Interviewer: A histidine on one helix of our target, a DUF982 domain-containing protein, meets both greasy and polar side chains of an 84-residue minibinder.

The target sequence is: MSVVVTTSASWRAPVLIRIGFGSSEAVRSPSEALDYLVERWPREVGDHHKIALHKCLVATTGAIPVEVAREAFISAAIEAYVLA

The starting binder is: MKKKKKKKEEEEEEEKFNRKVLKLLLKILIEFLGKYLKGKKMTKKELKKAVKKKFEEERKKFGGKSFSSLIEELIDLVIEDIKN

Predicted structure:
């Protein structure tokens, strides 16, 4: 599910993640990050998972810089052991 | 010993339910935030109520459990951070 409320602005640099044993995948925006956080995340909701959901969704509305959501997504990826 | 195995199965079922619930929540949030940002005909307080009401209506179709505090907190946090 692609999530876009008002903008699909991209990060300056992608976040590389690996879920399971497959190839790494590039996540390029808060909208794409939400898709992973909801549909493909390997763990139950943790503290950083919730923060990433919150910040990425708010970033899609344009209310915060997309780079703030990028930092939150990285923290969630570290928490879930999926940061490549 | 048997409790450990039963507890694991409950956690796996809860994870599937949480993923479905989270997906439903994001779908509703995207819809209502999009309308709010275009029209801005209601207050944030009214928007929170509308989202929560819609979420409960849709959740009842899936099997009637009450609203979790995590979902309510996420709704409140996201809506408070969007711009007027």
């Amino acid at each position: 599910m692609s999530v876009v409320v008002t903008t699909s602005a991209s990060w300056r640099a992608p976040v590389l993640i690996r879920i399971g044993f497959g190839s790494s995948e590039a996540v390029r925006s808060p909208s794409e990050a939400l898709d992973y956080l909801v549909e493909r995340w390997p763990r139950e909701v943790g503290d950083h998972h919730k923060i990433a959901l919150h910040k990425c969704l708010v970033a899609t509305t344009g209310a915060i810089p997309v780079e703030v959501a990028r930092e939150a997504f990285i923290s969630a990826a570290i928490e879930a052991y999926v940061l490549a | 010993m048997k409790k450990k195995k039963k507890k694991k199965e409950e956690e796996e079922e809860e994870e599937k339910f949480n993923r479905k619930v989270l997906k439903l929540l994001l779908k509703i949030l995207i819809e209502f935030l999009g309308k709010y940002l275009k029209g801005k005909k209601m207050t944030k307080k009214e928007l929170k109520k509308a989202v929560k009401k819609k979420f409960e209506e849709e959740r009842k179709k899936f099997g009637g459990k009450s609203f979790s505090s995590l979902i309510e907190e996420l709704i409140d946090l996201v809506i408070e951070d969007i711009k007027n």

How do they fit together?

Designer: That histidine, H54, lies against binder helix 4, while binder helix 2 covers target V38, L53 and L57. Nothing here is measured: every structure and outcome is a computed prediction.

Interviewer: Does the binder substitution L22M favour or disfavour predicted binding?

Designer: It strongly disfavours it. In helix 2, L22 rests against target V38 and L53, whereas the mutant cannot be placed reliably on the target. Branched leucine may fit that patch better than flexible methionine.

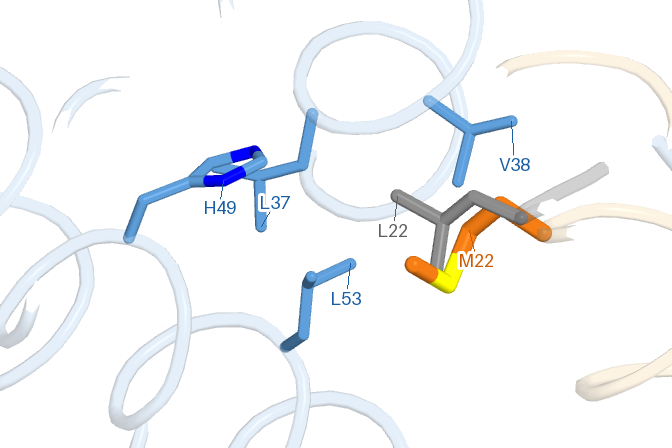
L22M beside target L37, V38, H49 and L53, with the old side chain gray, the new one orange and target residues blue. In every panel, a dashed line is a polar contact in that particular model; the description keeps to bonds found in a majority of the models.

Interviewer: Do R19K and L33W together give the target a stronger predicted partner?

Designer: No, a far weaker one, with no dependable placement. Both sit in helix 2, where R19 hydrogen-bonds to the backbone of target E39 and W41, and L33 grazes target V5, L57 and T61. Lysine may lose those bonds, or tryptophan may be too bulky, but their effects cannot be separated.

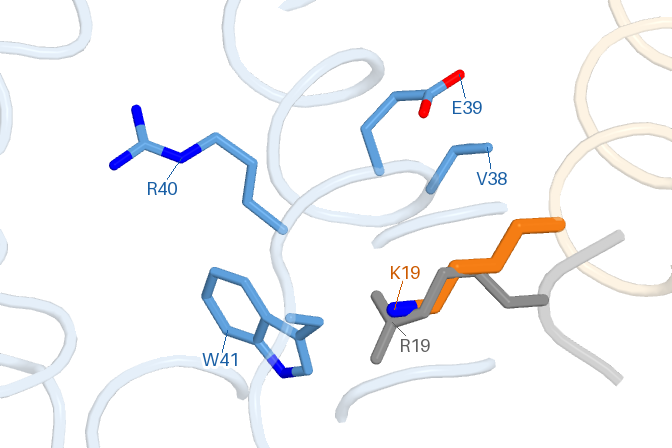
R19K beside target V38, E39, R40 and W41.

Interviewer: Compared with the running best, does E14D improve modelled binding?

Designer: Yes, it improves, and D14 is carried forward. This helix 1 side chain shortens but keeps its negative charge. Neither version holds a lasting contact with the target, so the contacts don't explain the gain.

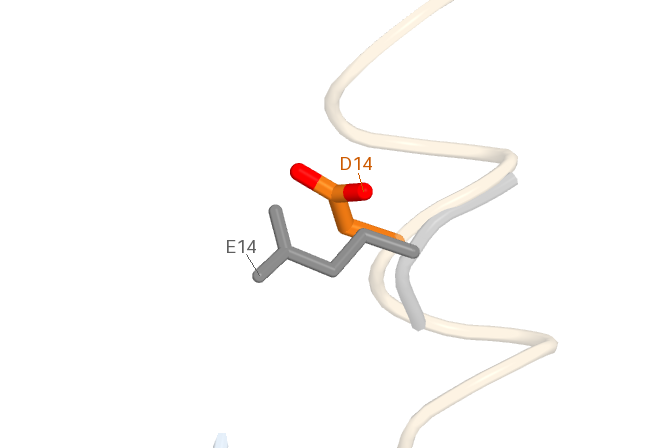
E14D, with no target residue close enough to draw.

Interviewer: Is N18F predicted to strengthen or weaken binding?

Designer: To weaken it. The binder's loop residue N18 has no regular partner, while phenylalanine leans on target E44, and binder I82 loses its contact with target T61. An acidic side chain is probably a poor neighbour for a greasy ring.

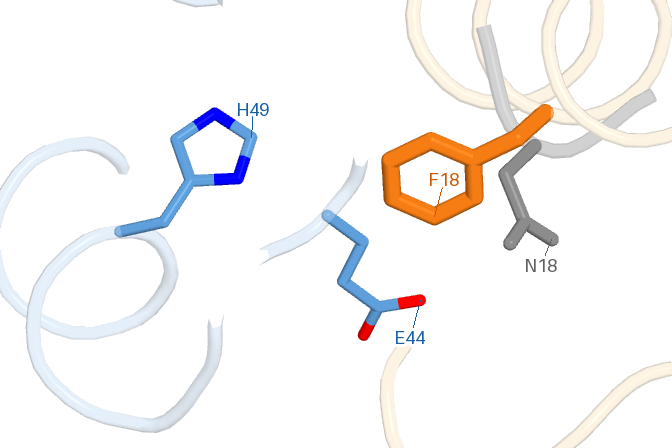
N18F beside target E44 and H49.

Interviewer: Do K23R and L70Y strengthen or weaken the modelled complex?

Designer: They strengthen it, and both are kept. In helix 2, R23 retains lysine's salt bridge to target E39 but not its packing against V38 and E39. In helix 4, Y70 lies against target K50 as leucine does and adds a hydrogen bond to target H49. Binder L22 also gains contact with target V38. The new hydrogen bond is a plausible contributor, though neither substitution can take the credit alone.

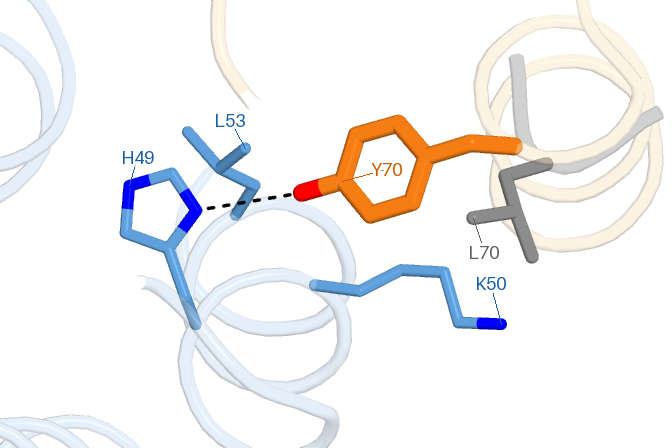
L70Y beside target H49, K50 and L53.

Interviewer: Comment on whether L26I favours or disfavours binding.

Designer: It favours predicted binding and joins the running best. Both side chains reach from helix 2 to target V38 and L57. Elsewhere, binder R19 settles against target V38, and binder E73 against target K50. Branching closer to the backbone may subtly improve how the helices sit.

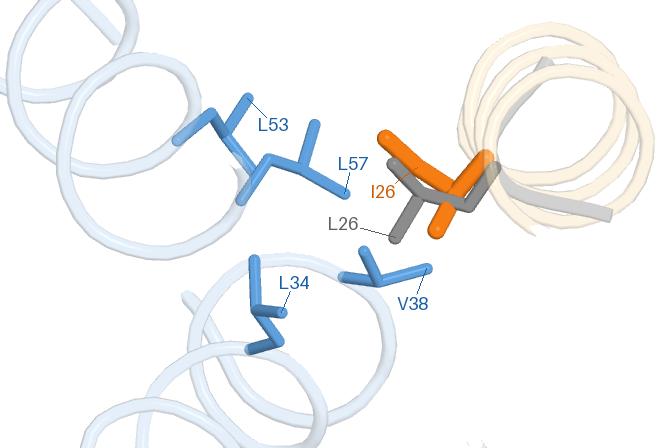
L26I beside target L34, V38, L53 and L57.

Interviewer: On this background, does L22M give the target a stronger partner?

Designer: No, a much weaker one is predicted. Leucine nestles against target V38 and L53, but methionine only brushes them. Binder F17 and Y70 lose contact with target R43 and V45 respectively, although binder I30 reaches target L57. This patch seems to need a particular shape as well as hydrophobicity.

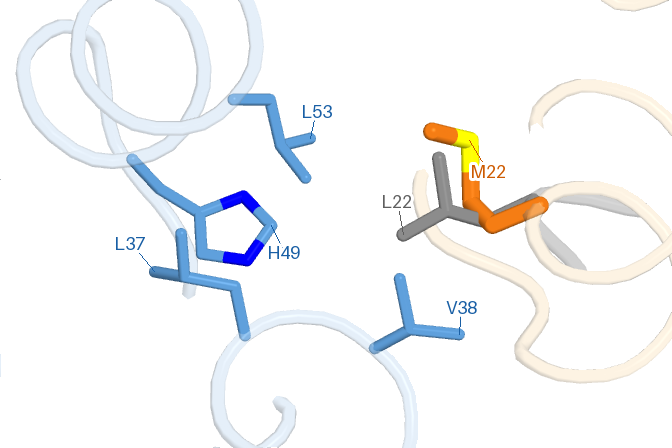
L22M beside target L37, V38, H49 and L53.

Interviewer: Does the I82V mutant improve on the running best?

Designer: No, predicted binding declines. This binder loop position only skims target T61 and A63 with either side chain. Valine is one carbon smaller, but the contacts offer no clear reason for the loss.

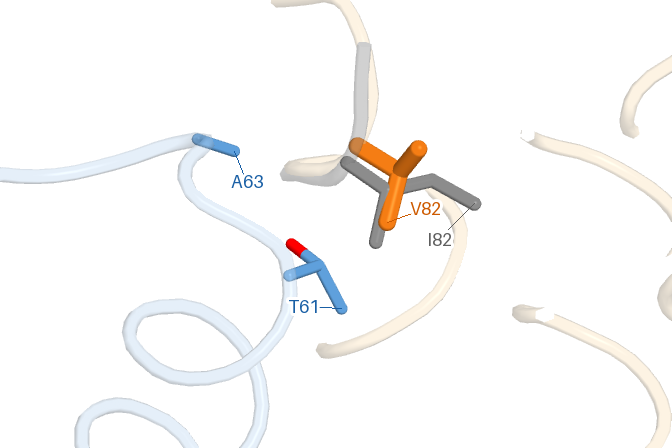
I82V beside target T61 and A63.

Interviewer: Is the mutant with L33I and V78S predicted to strengthen or weaken binding?

Designer: To weaken it. In helix 2, I33 sits more closely against target T61 than leucine does. In helix 4, valine's packing against target H54 and L57 fades to a light touch with serine, and binder L77 loses its backbone hydrogen bond to H54. Helix 2 gains other contacts, so I suspect the small, polar serine, though this pair alone cannot establish that.

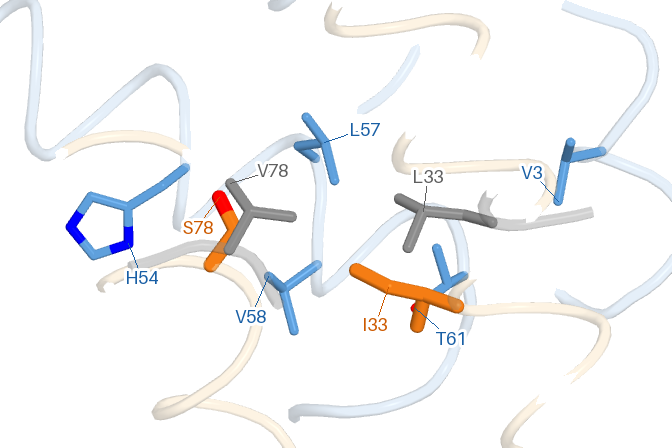
V78S and L33I beside target V3, H54, L57, V58 and T61.

Interviewer: Does K20M strengthen or weaken the complex?

Designer: It weakens the computed complex. Neither side chain at this helix 2 position engages the target consistently. Binder E15 gains a salt bridge to target R43, while binder F17 leaves target R43 and V45, and binder R19 stops resting on target V38. Any effect of removing the charge is presumably indirect.

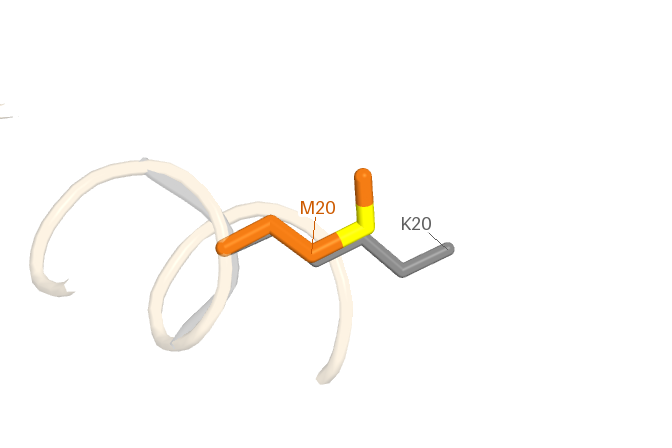
K20M, with no target residue close enough to draw.

Interviewer: Does D81Q favour or disfavour binding?

Designer: It heavily disfavours predicted binding. From helix 4, D81 hydrogen-bonds to target H54, forms a salt bridge with K55 and touches V58. Glutamine hydrogen-bonds to both H54 and K55 and touches target V58 and I64, but being neutral it cannot form the salt bridge. The negative charge appears to matter more than the extra reach.

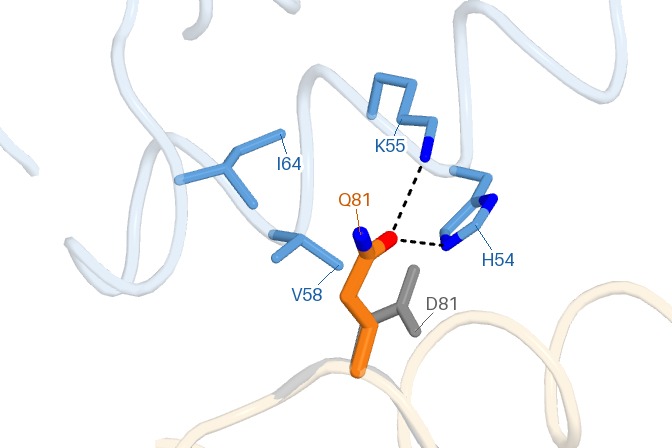
D81Q beside target H54, K55, V58 and I64.

Interviewer: Does V78S by itself give the target a stronger partner?

Designer: No, a far weaker one is expected. Serine gives up valine's snug contact with target H54 and L57, merely grazing H54 and V58. Binder L22 and K83 also lose target V38 and A63 respectively. That argues for a nonpolar side chain here. Since the drop is larger without L33I, that substitution may cushion the loss in the double mutant.

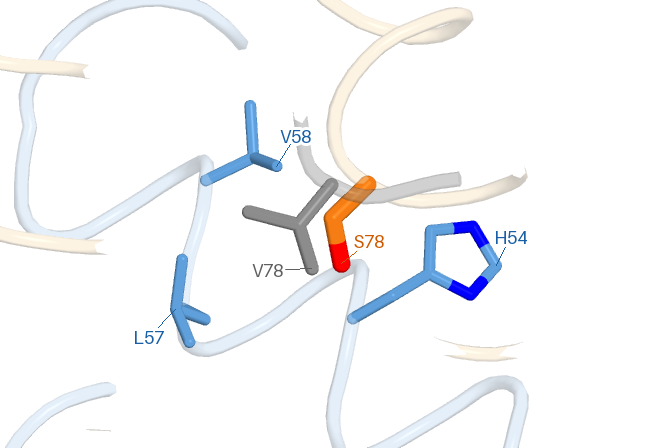
V78S beside target H54, L57 and V58.

Interviewer: Against the running best, does R19Y improve binding?

Designer: No, predicted binding falls sharply. R19 now hydrogen-bonds to the backbone of target V38 and W41 and lies along V38 and E39. Tyrosine keeps only the W41 bond. Arginine's tip can donate hydrogen bonds in several directions, which probably suits this stretch of backbone better than a hydroxyl on a rigid ring.

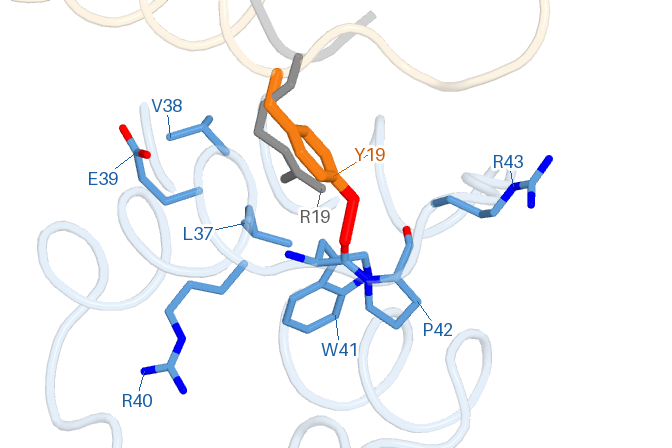
R19Y beside the target stretch from L37 to R43.

Interviewer: Is Y70M predicted to strengthen or weaken binding?

Designer: To weaken it. In the running best, Y70 rests against target V45 and K50 and hydrogen-bonds to H49 and the backbone of G46 and K50. Methionine retains only the packing against K50, and binder F17 and R19 lose packing too. The site seems to reward a ring with a polar tip.

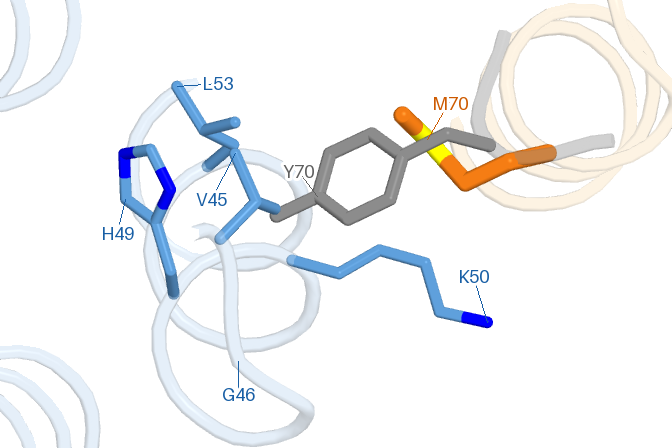
Y70M beside target V45, G46, H49, K50 and L53.

Interviewer: Does E31R strengthen or weaken the complex?

Designer: It weakens the modelled complex. This reverses a charge on helix 2, where neither residue has a persistent target partner. Some packing appears elsewhere, but binder F17 loses target R43 and V45, and binder R19 loses its bond to the backbone of target V38. How the reversal would cause that is unclear.

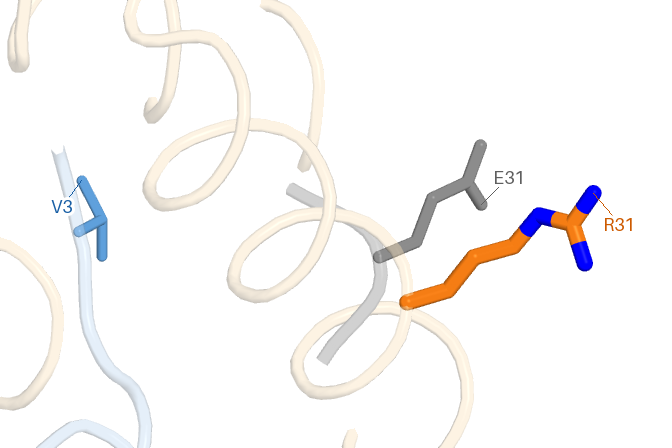
E31R near target V3.

Interviewer: Comment on whether L33V favours or disfavours binding.

Designer: It disfavours predicted binding. Leucine and valine both make only glancing contact with target T61, and binder L29 gains target L57, so the contacts don't account for it. Valine's lower preference for helices is one possibility.

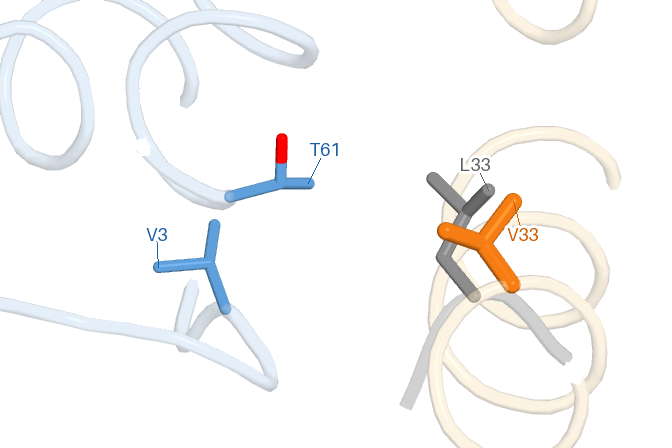
L33V beside target V3 and T61.

Interviewer: Does Y70E give the target a stronger partner than the running best?

Designer: No, a weaker one is predicted. Glutamate might seem a match for target K50, yet it hardly reaches that residue, and tyrosine's hydrogen bonds and contact with target V45 disappear. As with methionine, binder F17 and R19 lose packing. An opposite charge apparently cannot replace the ring's fit.

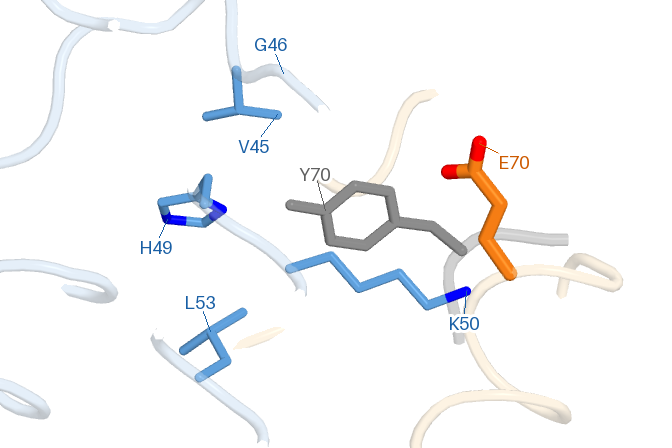
Y70E beside target V45, G46, H49, K50 and L53.

Interviewer: Does the mutant combining N18F and G34F show improved binding?

Designer: No, computed binding declines. Neither original residue engages the target steadily. In the loop, F18 now meets target R43 and V45, and in helix 2, F34 meets target V5. Binder D14 gains a salt bridge to R43, but binder F17 loses R43 and V45, and binder R19 loses its packing with target V38. F18 may simply displace its neighbour. N18F is also unfavourable alone on an earlier background, while the share of G34F is unknown.

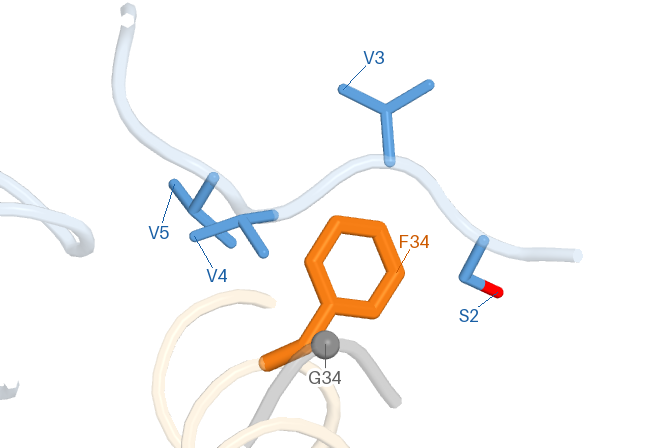
G34F beside target S2, V3, V4 and V5.

Interviewer: Which design comes out best overall?

Designer: The one carrying E14D, K23R, L26I and L70Y. It is predicted to bind far better than the start, with a confidently modelled interface.

Its sequence is: MKKKKKKKEEEEEDEKFNRKVLRLLIKILIEFLGKYLKGKKMTKKELKKAVKKKFEEERKKFGGKSFSSYIEELIDLVIEDIKN

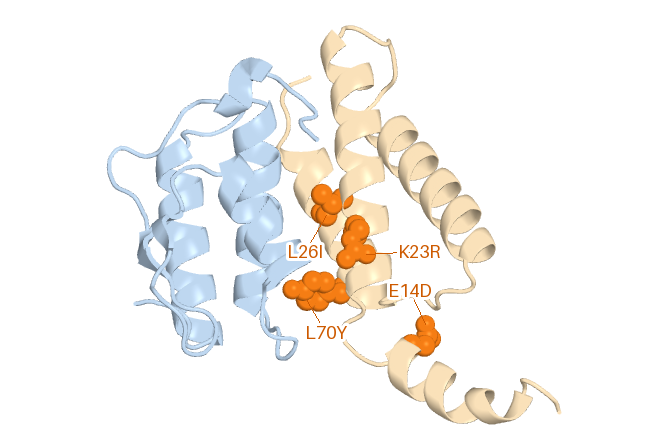
The whole final complex, with the target pale blue, the binder pale orange and side chains that differ from the start as orange spheres.

Interviewer: What does this target want from a binder?

Designer: The predictions favour a centre of branched, nonpolar side chains: leucine at binder position 22 against target V38 and L53, isoleucine at 26 against V38 and L57, and valine at 78 against H54 and L57. Binder L74 and L77 complete the packing around H54, though neither is varied.

Around that centre they favour specific polar partners: arginine at 19 for the backbone of target V38 and W41, tyrosine at 70 for target V45, G46, H49 and K50, and aspartate at 81 for target H54 and K55. Binder R23 and E73 add salt bridges to target E39 and K50. Binder F17 lies on target R43 and V45, contacts that many poorer mutants lose in part or entirely.

They disfavour methionine at 22, serine at 78, glutamine at 81 and tyrosine at 19 most strongly, and also methionine or glutamate at 70 and phenylalanine at 18. New contacts do not reliably make up for lost ones. Positions with little or no target contact matter too, and there the predictions prefer binder D14, K20, E31, L33 and I82 to the alternatives tried singly.